Mutating a nanobody against a DNA-binding protein from Comamonadaceae

Target, a DNA-binding protein from Comamonadaceae: MSDSSNMAQESPEARFLQELTTGEPKVQCCQGCGKCFYFPRIQCPHCRSHDYQWVPMNRGGTVYSYSTLFGAQGSEPYNVVLVDMDDGFRLMSTCPGETMDMGWIGARVQARVDFDAQPPRLVVGKAA

Starting nanobody binder, numbered sequentially along its chain: EVQLVESGGGLVQAGGSLRLSCVASGITISDNLMAWYRQPPGNERDWVATIGRKSTAYADSVKGRFTVSRDNAKNTLYLQMNSLEPEDTATYYCWDQDDDIWGQGTLVTVSS

Predicted structure:
Amino acid sequence: MSDSSNMAQESPEARFLQELTTGEPKVQCCQGCGKCFYFPRIQCPHCRSHDYQWVPMNRGGTVYSYSTLFGAQGSEPYNVVLVDMDDGFRLMSTCPGETMDMGWIGARVQARVDFDAQPPRLVVGKAA
Amino acid sequence: EVQLVESGGGLVQAGGSLRLSCVASGITISDNLMAWYRQPPGNERDWVATIGRKSTAYADSVKGRFTVSRDNAKNTLYLQMNSLEPEDTATYYCWDQDDDIWGQGTLVTVSS
Repeated sequence: MSDSSNMAQESPEARFLQELTTGEPKVQCCQGCGKCFYFPRIQCPHCRSHDYQWVPMNRGGTVYSYSTLFGAQGSEPYNVVLVDMDDGFRLMSTCPGETMDMGWIGARVQARVDFDAQPPRLVVGKAA
Repeated sequence: EVQLVESGGGLVQAGGSLRLSCVASGITISDNLMAWYRQPPGNERDWVATIGRKSTAYADSVKGRFTVSRDNAKNTLYLQMNSLEPEDTATYYCWDQDDDIWGQGTLVTVSS
């Protein structure tokens, strides 16, 4: 049995991470109200339906806000970015290697999988 | 002008091997997140394998039989398929996830 197991269906967080491992991120889309939602969970936060589907994430988004965080001495600063994704949910992510400023507010970005991270994670980058 | 072109599909007997190629033009794929997907006749598209800069991952159904690789000098992604089974029959697509570009697909038919 190489197809999906009940474990993947019963753990939305595990399913989300499994999809990141393929390189194609997916999100939950509620069949009760039609709204997509993020932070994997068993129940739609908008209408409380348990009836949802996993759909490919629309990777496009618009930067809403950012913060620059400074780590331990000698480490590079990093950012936390809130992105209004085109699917209609807000994503908290990071834009690796970028020094962000006010010019980034309202900028178009695309989500991508940092596949070589352990574990794989979602990041964002400036849209081409 | 930017495109991915798969080749190497065809008819093969069960137990046989094929190597698929995906040649990129108009872009460089050497560090890109690339994937192979397949669509069996009448079914949904299924993930097969992914190759990143350092890492690879495989669907359980192909692990041990298929190997994804990349030749930077030729700007080409490969899928080596061994011990083929009739259930591997599908149209195989390559996908450049970083640029969101799909190839046209190449048909693999595995007969018993």

All structures and binding effects here are computed predictions, not measurements, and they may be mistaken.

1. Binder Asp98, in CDR3, only grazes target Arg112. What happens on mutating Asp98 to Tyr? Result: Predicted affinity increases, and this design becomes the parent, the base for further mutations. Tyr98 packs against target Arg112. An acid might seem the natural partner for arginine, but the broad aromatic ring probably offers its long side chain more surface to rest on.

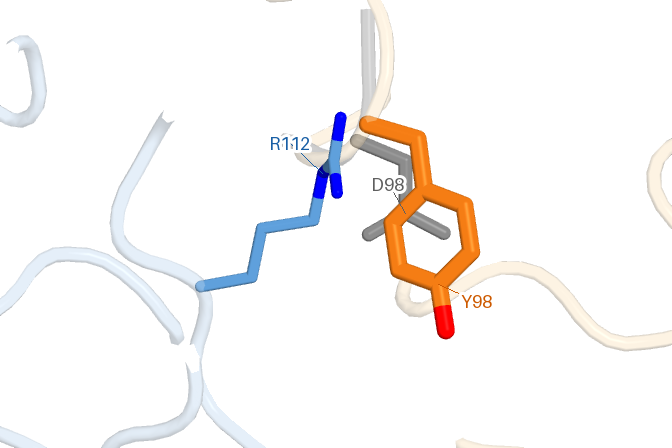
Asp98 to Tyr beside target Arg112, with the old side chain gray, the new one orange and the target blue. These views use one predicted model apiece and draw its polar contacts as dashes; the text follows the consensus of the predictions, so the two can differ.

2. Next along the binder, Asp99 has no lasting contact with the target. Does mutating Asp99 to His matter? Result: Predicted affinity increases again, and His99 joins the parent. Both His99 and binder Tyr98 now lie against Ala128, the target's last residue. The two rings likely help by extending the interface over the end of the chain.

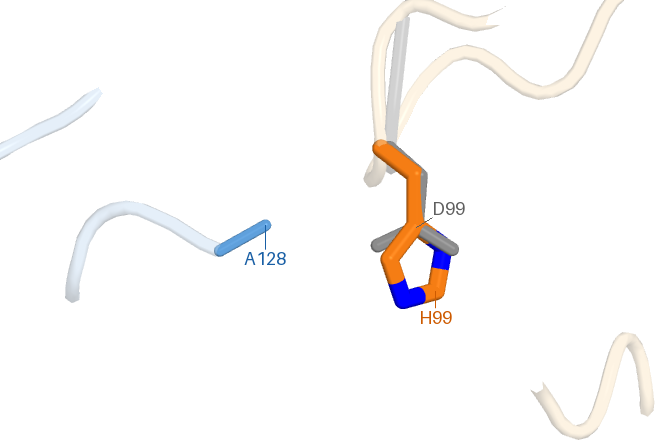
Asp99 to His, shown with target Ala128.

3. Binder Ile51, in CDR2, brushes target Phe115. Binder Gln97, in CDR3, packs against target Arg112 and Val113, hydrogen-bonds to the Val113 backbone, and bonds through its own backbone to target Arg59. What follows from Ile51 to Val together with Gln97 to Asp? Result: Predicted affinity decreases sharply, so the parent stays. Val51 remains marginal, while Asp97 forms a salt bridge with target Arg59 but gives up the glutamine's contacts. The charge pair may be poor compensation, although the two mutations are not tested separately.

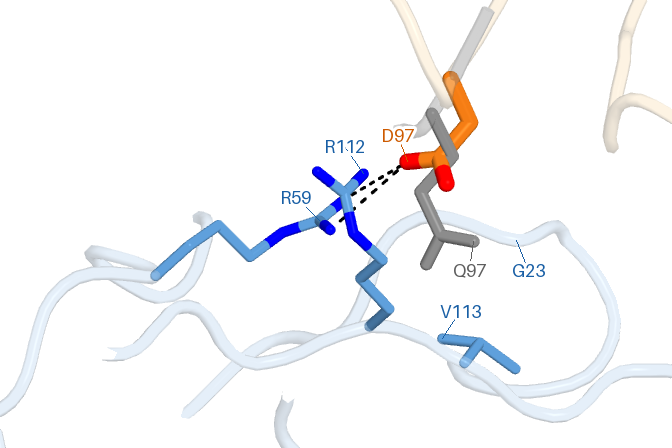
Gln97 to Asp among target Gly23, Arg59, Arg112 and Val113.

4. With binder Ile51 at the fringe of target Phe115 and binder His99 against target Ala128, how do Ile51 to Tyr and His99 to Asn fare? Result: The pair decreases predicted affinity and is dropped. Tyr51 finds no stable partner, Asn99 hardly reaches Ala128, and binder Ser55 loses a hydrogen bond to target Asp116. Reduced packing at position 99 or a disturbance of CDR2 could be responsible.

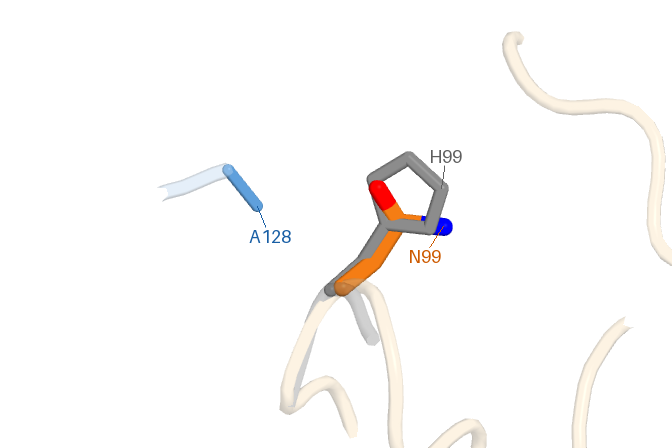
His99 to Asn, shown with target Ala128.

5. Binder Ala57, in CDR2, rests on target Phe115, and binder Trp95, in CDR3, covers target Gly23 and Glu24. What if both become amides, through Ala57 to Gln and Trp95 to Asn? Result: There is a large decrease in predicted affinity, and neither mutation is kept. The binder cannot be placed reliably, so its new contacts are unknown. Removing the large tryptophan surface is one plausible cause, but the longer side chain at position 57 may also contribute.

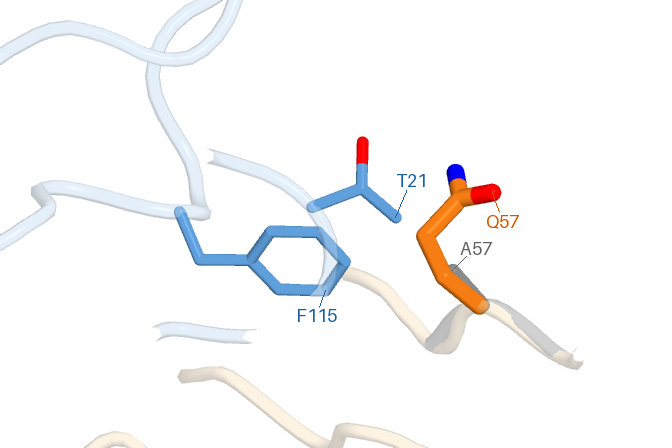
Ala57 to Gln, overlaid on the parent's pose, with target Thr21 and Phe115.

6. Binder Leu33, in CDR1, packs against target Gly23, Val113 and Phe115. In CDR2, Lys54 touches target Asp116 and bonds to it through its backbone, while Thr56 skims target Phe115. What comes of Leu33 to His, Lys54 to Arg and Thr56 to Ile? Result: Predicted affinity decreases steeply, leaving the parent unchanged. The modelled arrangement is too uncertain for contacts to explain the loss or single out a mutation.

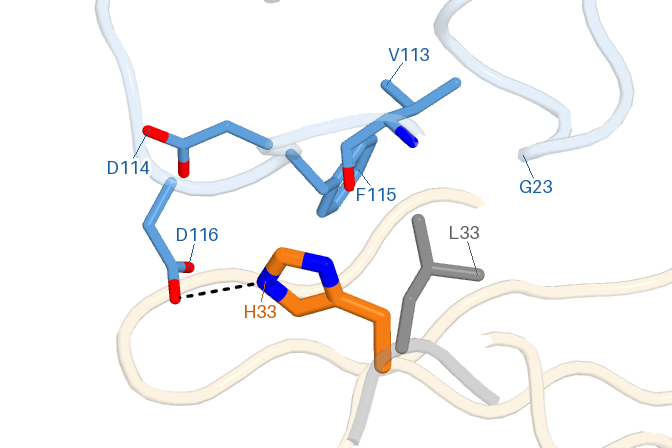
Leu33 to His among target Gly23, Val113, Asp114, Phe115 and Asp116.

7. Binder Ser55, in CDR2, lies against target Phe115 and hydrogen-bonds to target Asp116 through both backbone and side chain; binder Thr56 scarcely meets Phe115. How does Ser55 to Arg with Thr56 to Ile compare? Result: Predicted affinity increases, and both mutations enter the parent. Arg55 keeps the backbone bond to Asp116, adds bonds to the backbone of target Phe115 and Ala117, and packs along target Phe115, Asp116 and Gln118. Ile56 stays peripheral. Arginine's reach along this target loop is a plausible explanation, though this design does not isolate it.

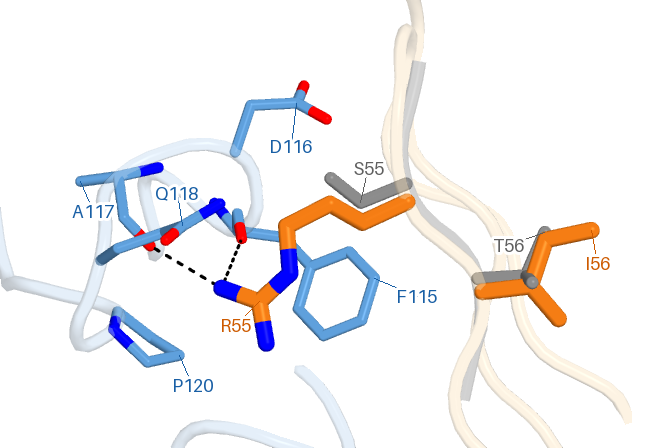
Ser55 to Arg and Thr56 to Ile with target Phe115, Asp116, Ala117, Gln118 and Pro120.

8. Binder Gly52, in CDR2, lightly touches target Phe115 and Asp116, while binder Tyr98 packs against target Arg112 and Ala128. What do Gly52 to Glu and Tyr98 to Phe do? Result: They greatly decrease predicted affinity and are discarded. No dependable pose emerges. Glutamate might crowd the site and repel target Asp116, but an effect of losing the tyrosine hydroxyl cannot be excluded.

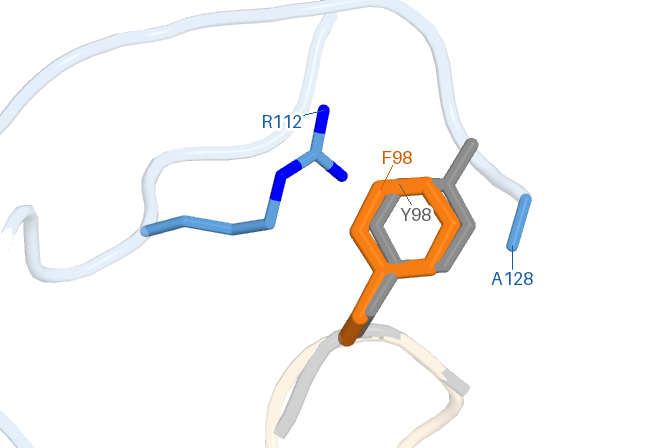
Tyr98 to Phe, overlaid on the parent's pose, with target Arg112 and Ala128.

9. Binder Leu33 still sits against target Gly23, Val113 and Phe115. What does Leu33 to His do alone? Result: Predicted affinity decreases sharply, and the parent keeps leucine. His33 bonds to target Asp116 and the backbone of Val113 and Phe115, and packs against Asp114 and Phe115. Elsewhere, binder Arg55 loses its bond to target Ala117, and binder Gln97 and Tyr98 lose their packing with target Arg112 and Ala128, respectively. In these surroundings, accommodating histidine seems to cost more than its hydrogen bonds return.

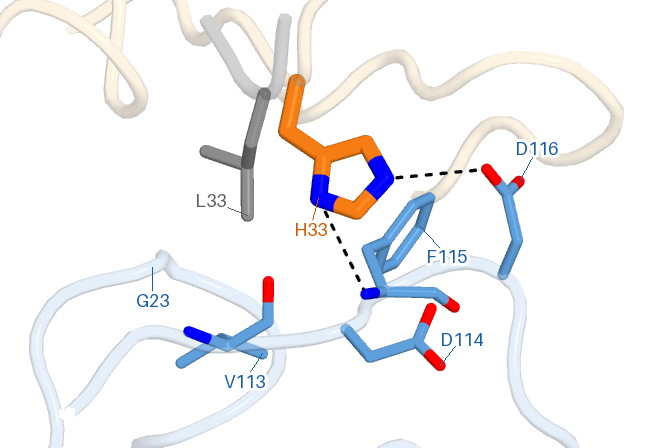
Leu33 to His with target Gly23, Val113, Asp114, Phe115 and Asp116.

10. In the parent, Leu33 contacts target Gly23, Val113 and Phe115, the Lys54 backbone bonds to target Asp116, and Ala57 rests on Phe115. What about combining Leu33 to His, Lys54 to Arg and Ala57 to Asn? Result: Predicted affinity increases, and all three are carried forward. His33 packs against target Asp114 and Phe115 and bonds to Asp116 and the Phe115 backbone. Arg54 adds a salt bridge to Asp116, while Asn57 only grazes target Phe115 and Gln118. Binder Trp95 and Gln97 gain contacts with target Arg59, though framework Tyr37 loses bonds to target Thr22 and Glu24. The value of His33 apparently depends on the residues that accompany it.

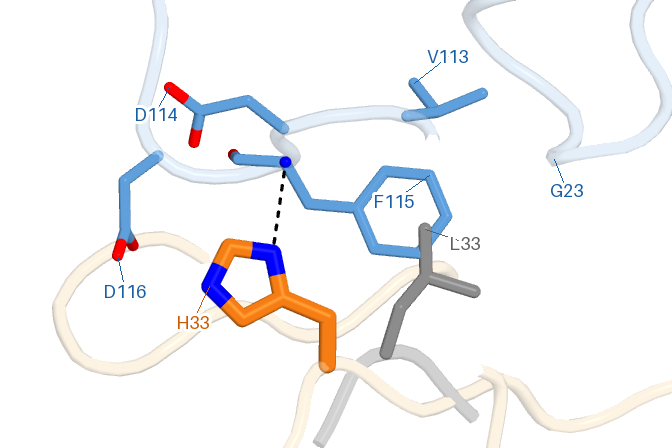
Leu33 to His beside target Gly23, Val113, Asp114, Phe115 and Asp116.

11. Binder Arg55 now packs along target Asp116 and Gln118, with a backbone bond to Asp116. Binder Gln97 touches target Arg112 and bonds to target Arg59 and the Val113 backbone. What is the effect of Arg55 to Gly plus Gln97 to Leu? Result: A large decrease in predicted affinity leaves the parent in place. No trustworthy pose is available to inspect. Glycine may loosen CDR2 and leucine cannot form side-chain hydrogen bonds, so either could contribute.

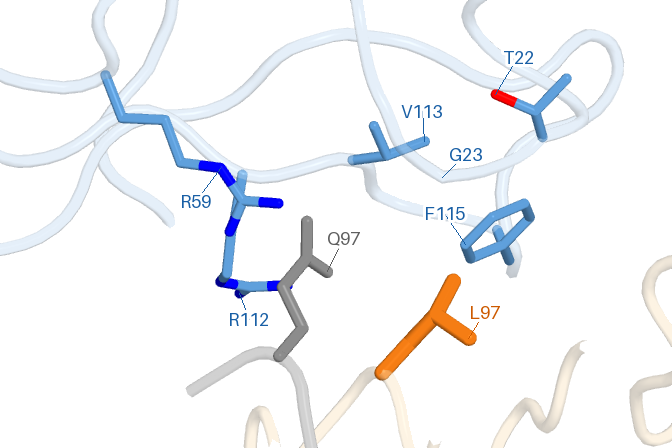
Gln97 to Leu among target Thr22, Gly23, Arg59, Arg112, Val113 and Phe115.

12. What if the only mutation is Gln97 to Leu, replacing the binder's amide beside target Arg59, Arg112 and Val113? Result: Predicted affinity again decreases greatly, and Gln97 stays. Leu97 packs against target Gly23 and Phe115 instead, without the former hydrogen bonds. Binder Trp95 loses target Arg59, and binder Tyr98 and His99 both lose target Ala128. Glutamine, able to both donate and accept hydrogen bonds, probably positions CDR3 as a whole.

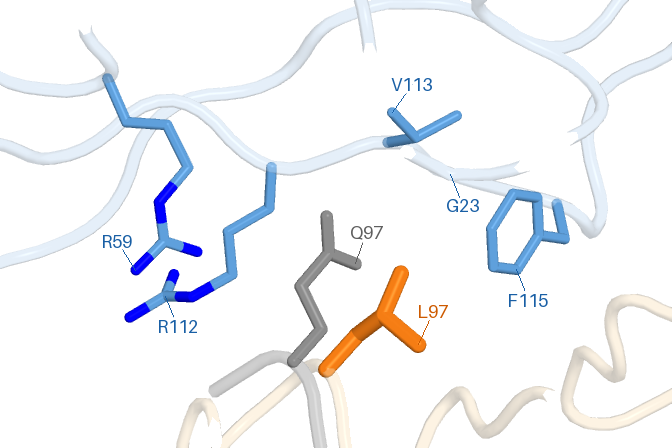
Gln97 to Leu with target Gly23, Arg59, Arg112, Val113 and Phe115.

13. Binder Arg55 lies along target Asp116 and Gln118, and binder Tyr98 packs against target Arg112 and Ala128, bonding to Arg112 through its backbone. How do Arg55 to Lys and Tyr98 to His compare? Result: Predicted affinity decreases, so neither is adopted. Lys55 holds on to Asp116 and hydrogen-bonds to Gln118, but His98 hardly meets Arg112, and binder His99 slips off Ala128. The lost contacts suggest that the smaller ring is a poorer fit, without ruling out a cost from lysine.

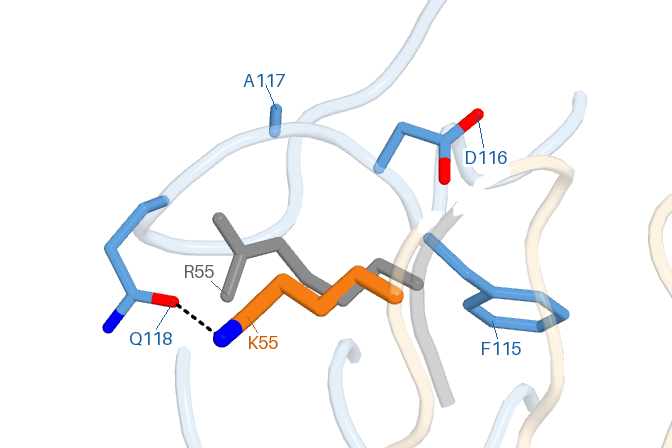
Arg55 to Lys with target Phe115, Asp116, Ala117 and Gln118.

14. Mutating Arg55 to Ser restores the binder's starting residue where arginine packs against target Asp116 and Gln118. Which way does the prediction move? Result: The reversal decreases predicted affinity, and Arg55 remains. Ser55 bonds to Asp116 through both backbone and side chain, but the packing is gone. A long, positive side chain appears to suit this acidic spot better than a short hydrogen-bond donor.

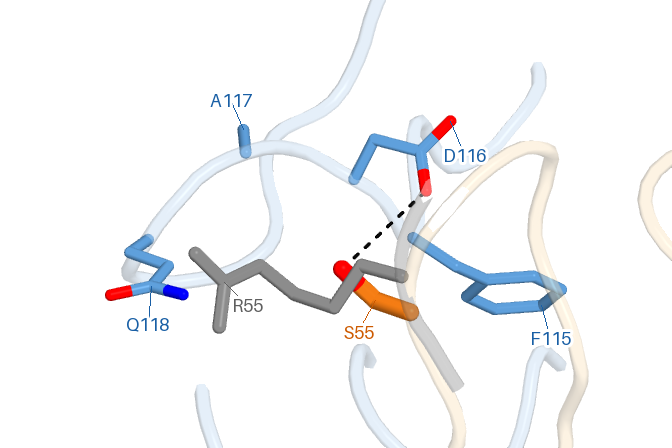
Arg55 to Ser with target Phe115, Asp116, Ala117 and Gln118.

15. Binder Gly52 makes only glancing contact with target Phe115 and Asp116. What does a small side chain bring, through Gly52 to Ser? Result: Predicted affinity decreases, and glycine is retained. Ser52 packs against Phe115 and bonds to its backbone and to Asp116. However, binder Arg55 loses its backbone bond to Asp116, and binder Thr50 loses contacts with target Thr21 and Thr22. Even a small addition here seems to displace its CDR2 neighbours.

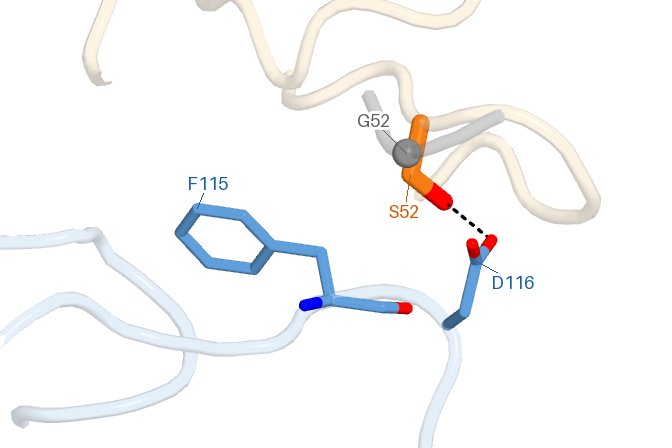
Gly52 to Ser beside target Phe115 and Asp116.

16. Binder Arg54 meets target Asp116 through packing, a backbone hydrogen bond and a salt bridge. What follows from Arg54 to Lys? Result: Predicted affinity is essentially unchanged, and the parent keeps arginine. Lys54 preserves the packing and backbone bond without the salt bridge, which therefore seems dispensable. This design differs from design 9 only by Asn57, pointing to that residue as what makes His33 acceptable. Its faint target contacts do not explain how.

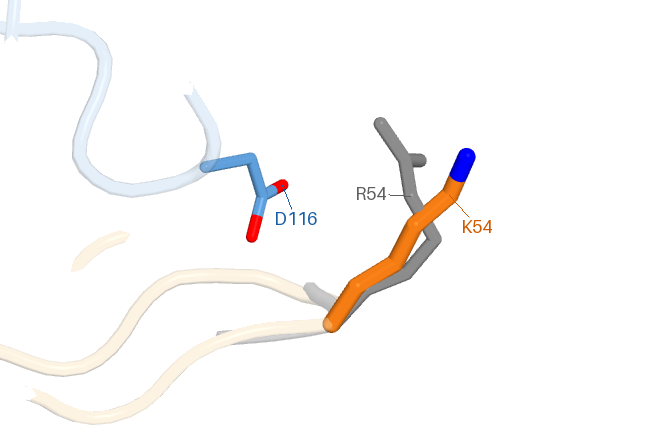
Arg54 to Lys beside target Asp116.

17. Binder His99 rests against target Ala128. How does a nonpolar replacement, His99 to Ile, fare? Result: Predicted affinity decreases, and His99 stays. Ile99 only brushes Ala128, suggesting that the flat histidine ring meets the end of the target more readily than a branched side chain does.

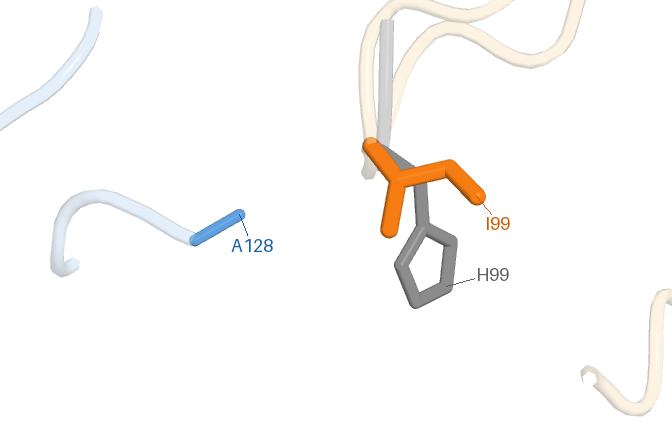
His99 to Ile, shown with target Ala128.

The best overall is design 10, with a large increase in predicted affinity over the start and a confidently modelled interface. It carries Leu33 to His, Lys54 to Arg, Ser55 to Arg, Thr56 to Ile, Ala57 to Asn, Asp98 to Tyr and Asp99 to His.

Its sequence: EVQLVESGGGLVQAGGSLRLSCVASGITISDNHMAWYRQPPGNERDWVATIGRRRINYADSVKGRFTVSRDNAKNTLYLQMNSLEPEDTATYYCWDQYHDIWGQGTLVTVSS

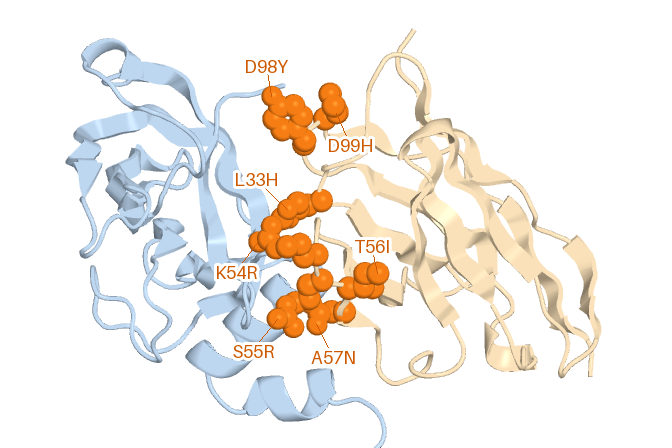
The whole final complex, with the target pale blue, the binder pale orange and side chains that differ from the start as orange spheres.

The predictions favor a binder that grips the target loop around Phe115 and Asp116. The backbones of binder residues 53 to 55 all hydrogen-bond to Asp116. Around them, the preference is for glycine at 52, a long arginine at 55, and either arginine or lysine at 54. Binder His33 adds bonds to the same loop, but is favored only in designs that also carry Asn57.

In CDR3, the predictions favor glutamine at 97 to link target Arg59 and Val113, tyrosine at 98 against target Arg112, and histidine at 99 against target Ala128. Binder Trp95 rests on target Arg59, while binder Tyr37, Arg45, Trp47 and Thr50, which are never mutated, cover target Thr21, Thr22 and Glu24.

The modelled outcomes argue against replacing the amide at binder position 97, adding a side chain at 52, or giving up the rings at 98 and 99. They also caution against judging a mutation by its new hydrogen bonds or salt bridges alone, since these can come at the expense of contacts elsewhere in the interface.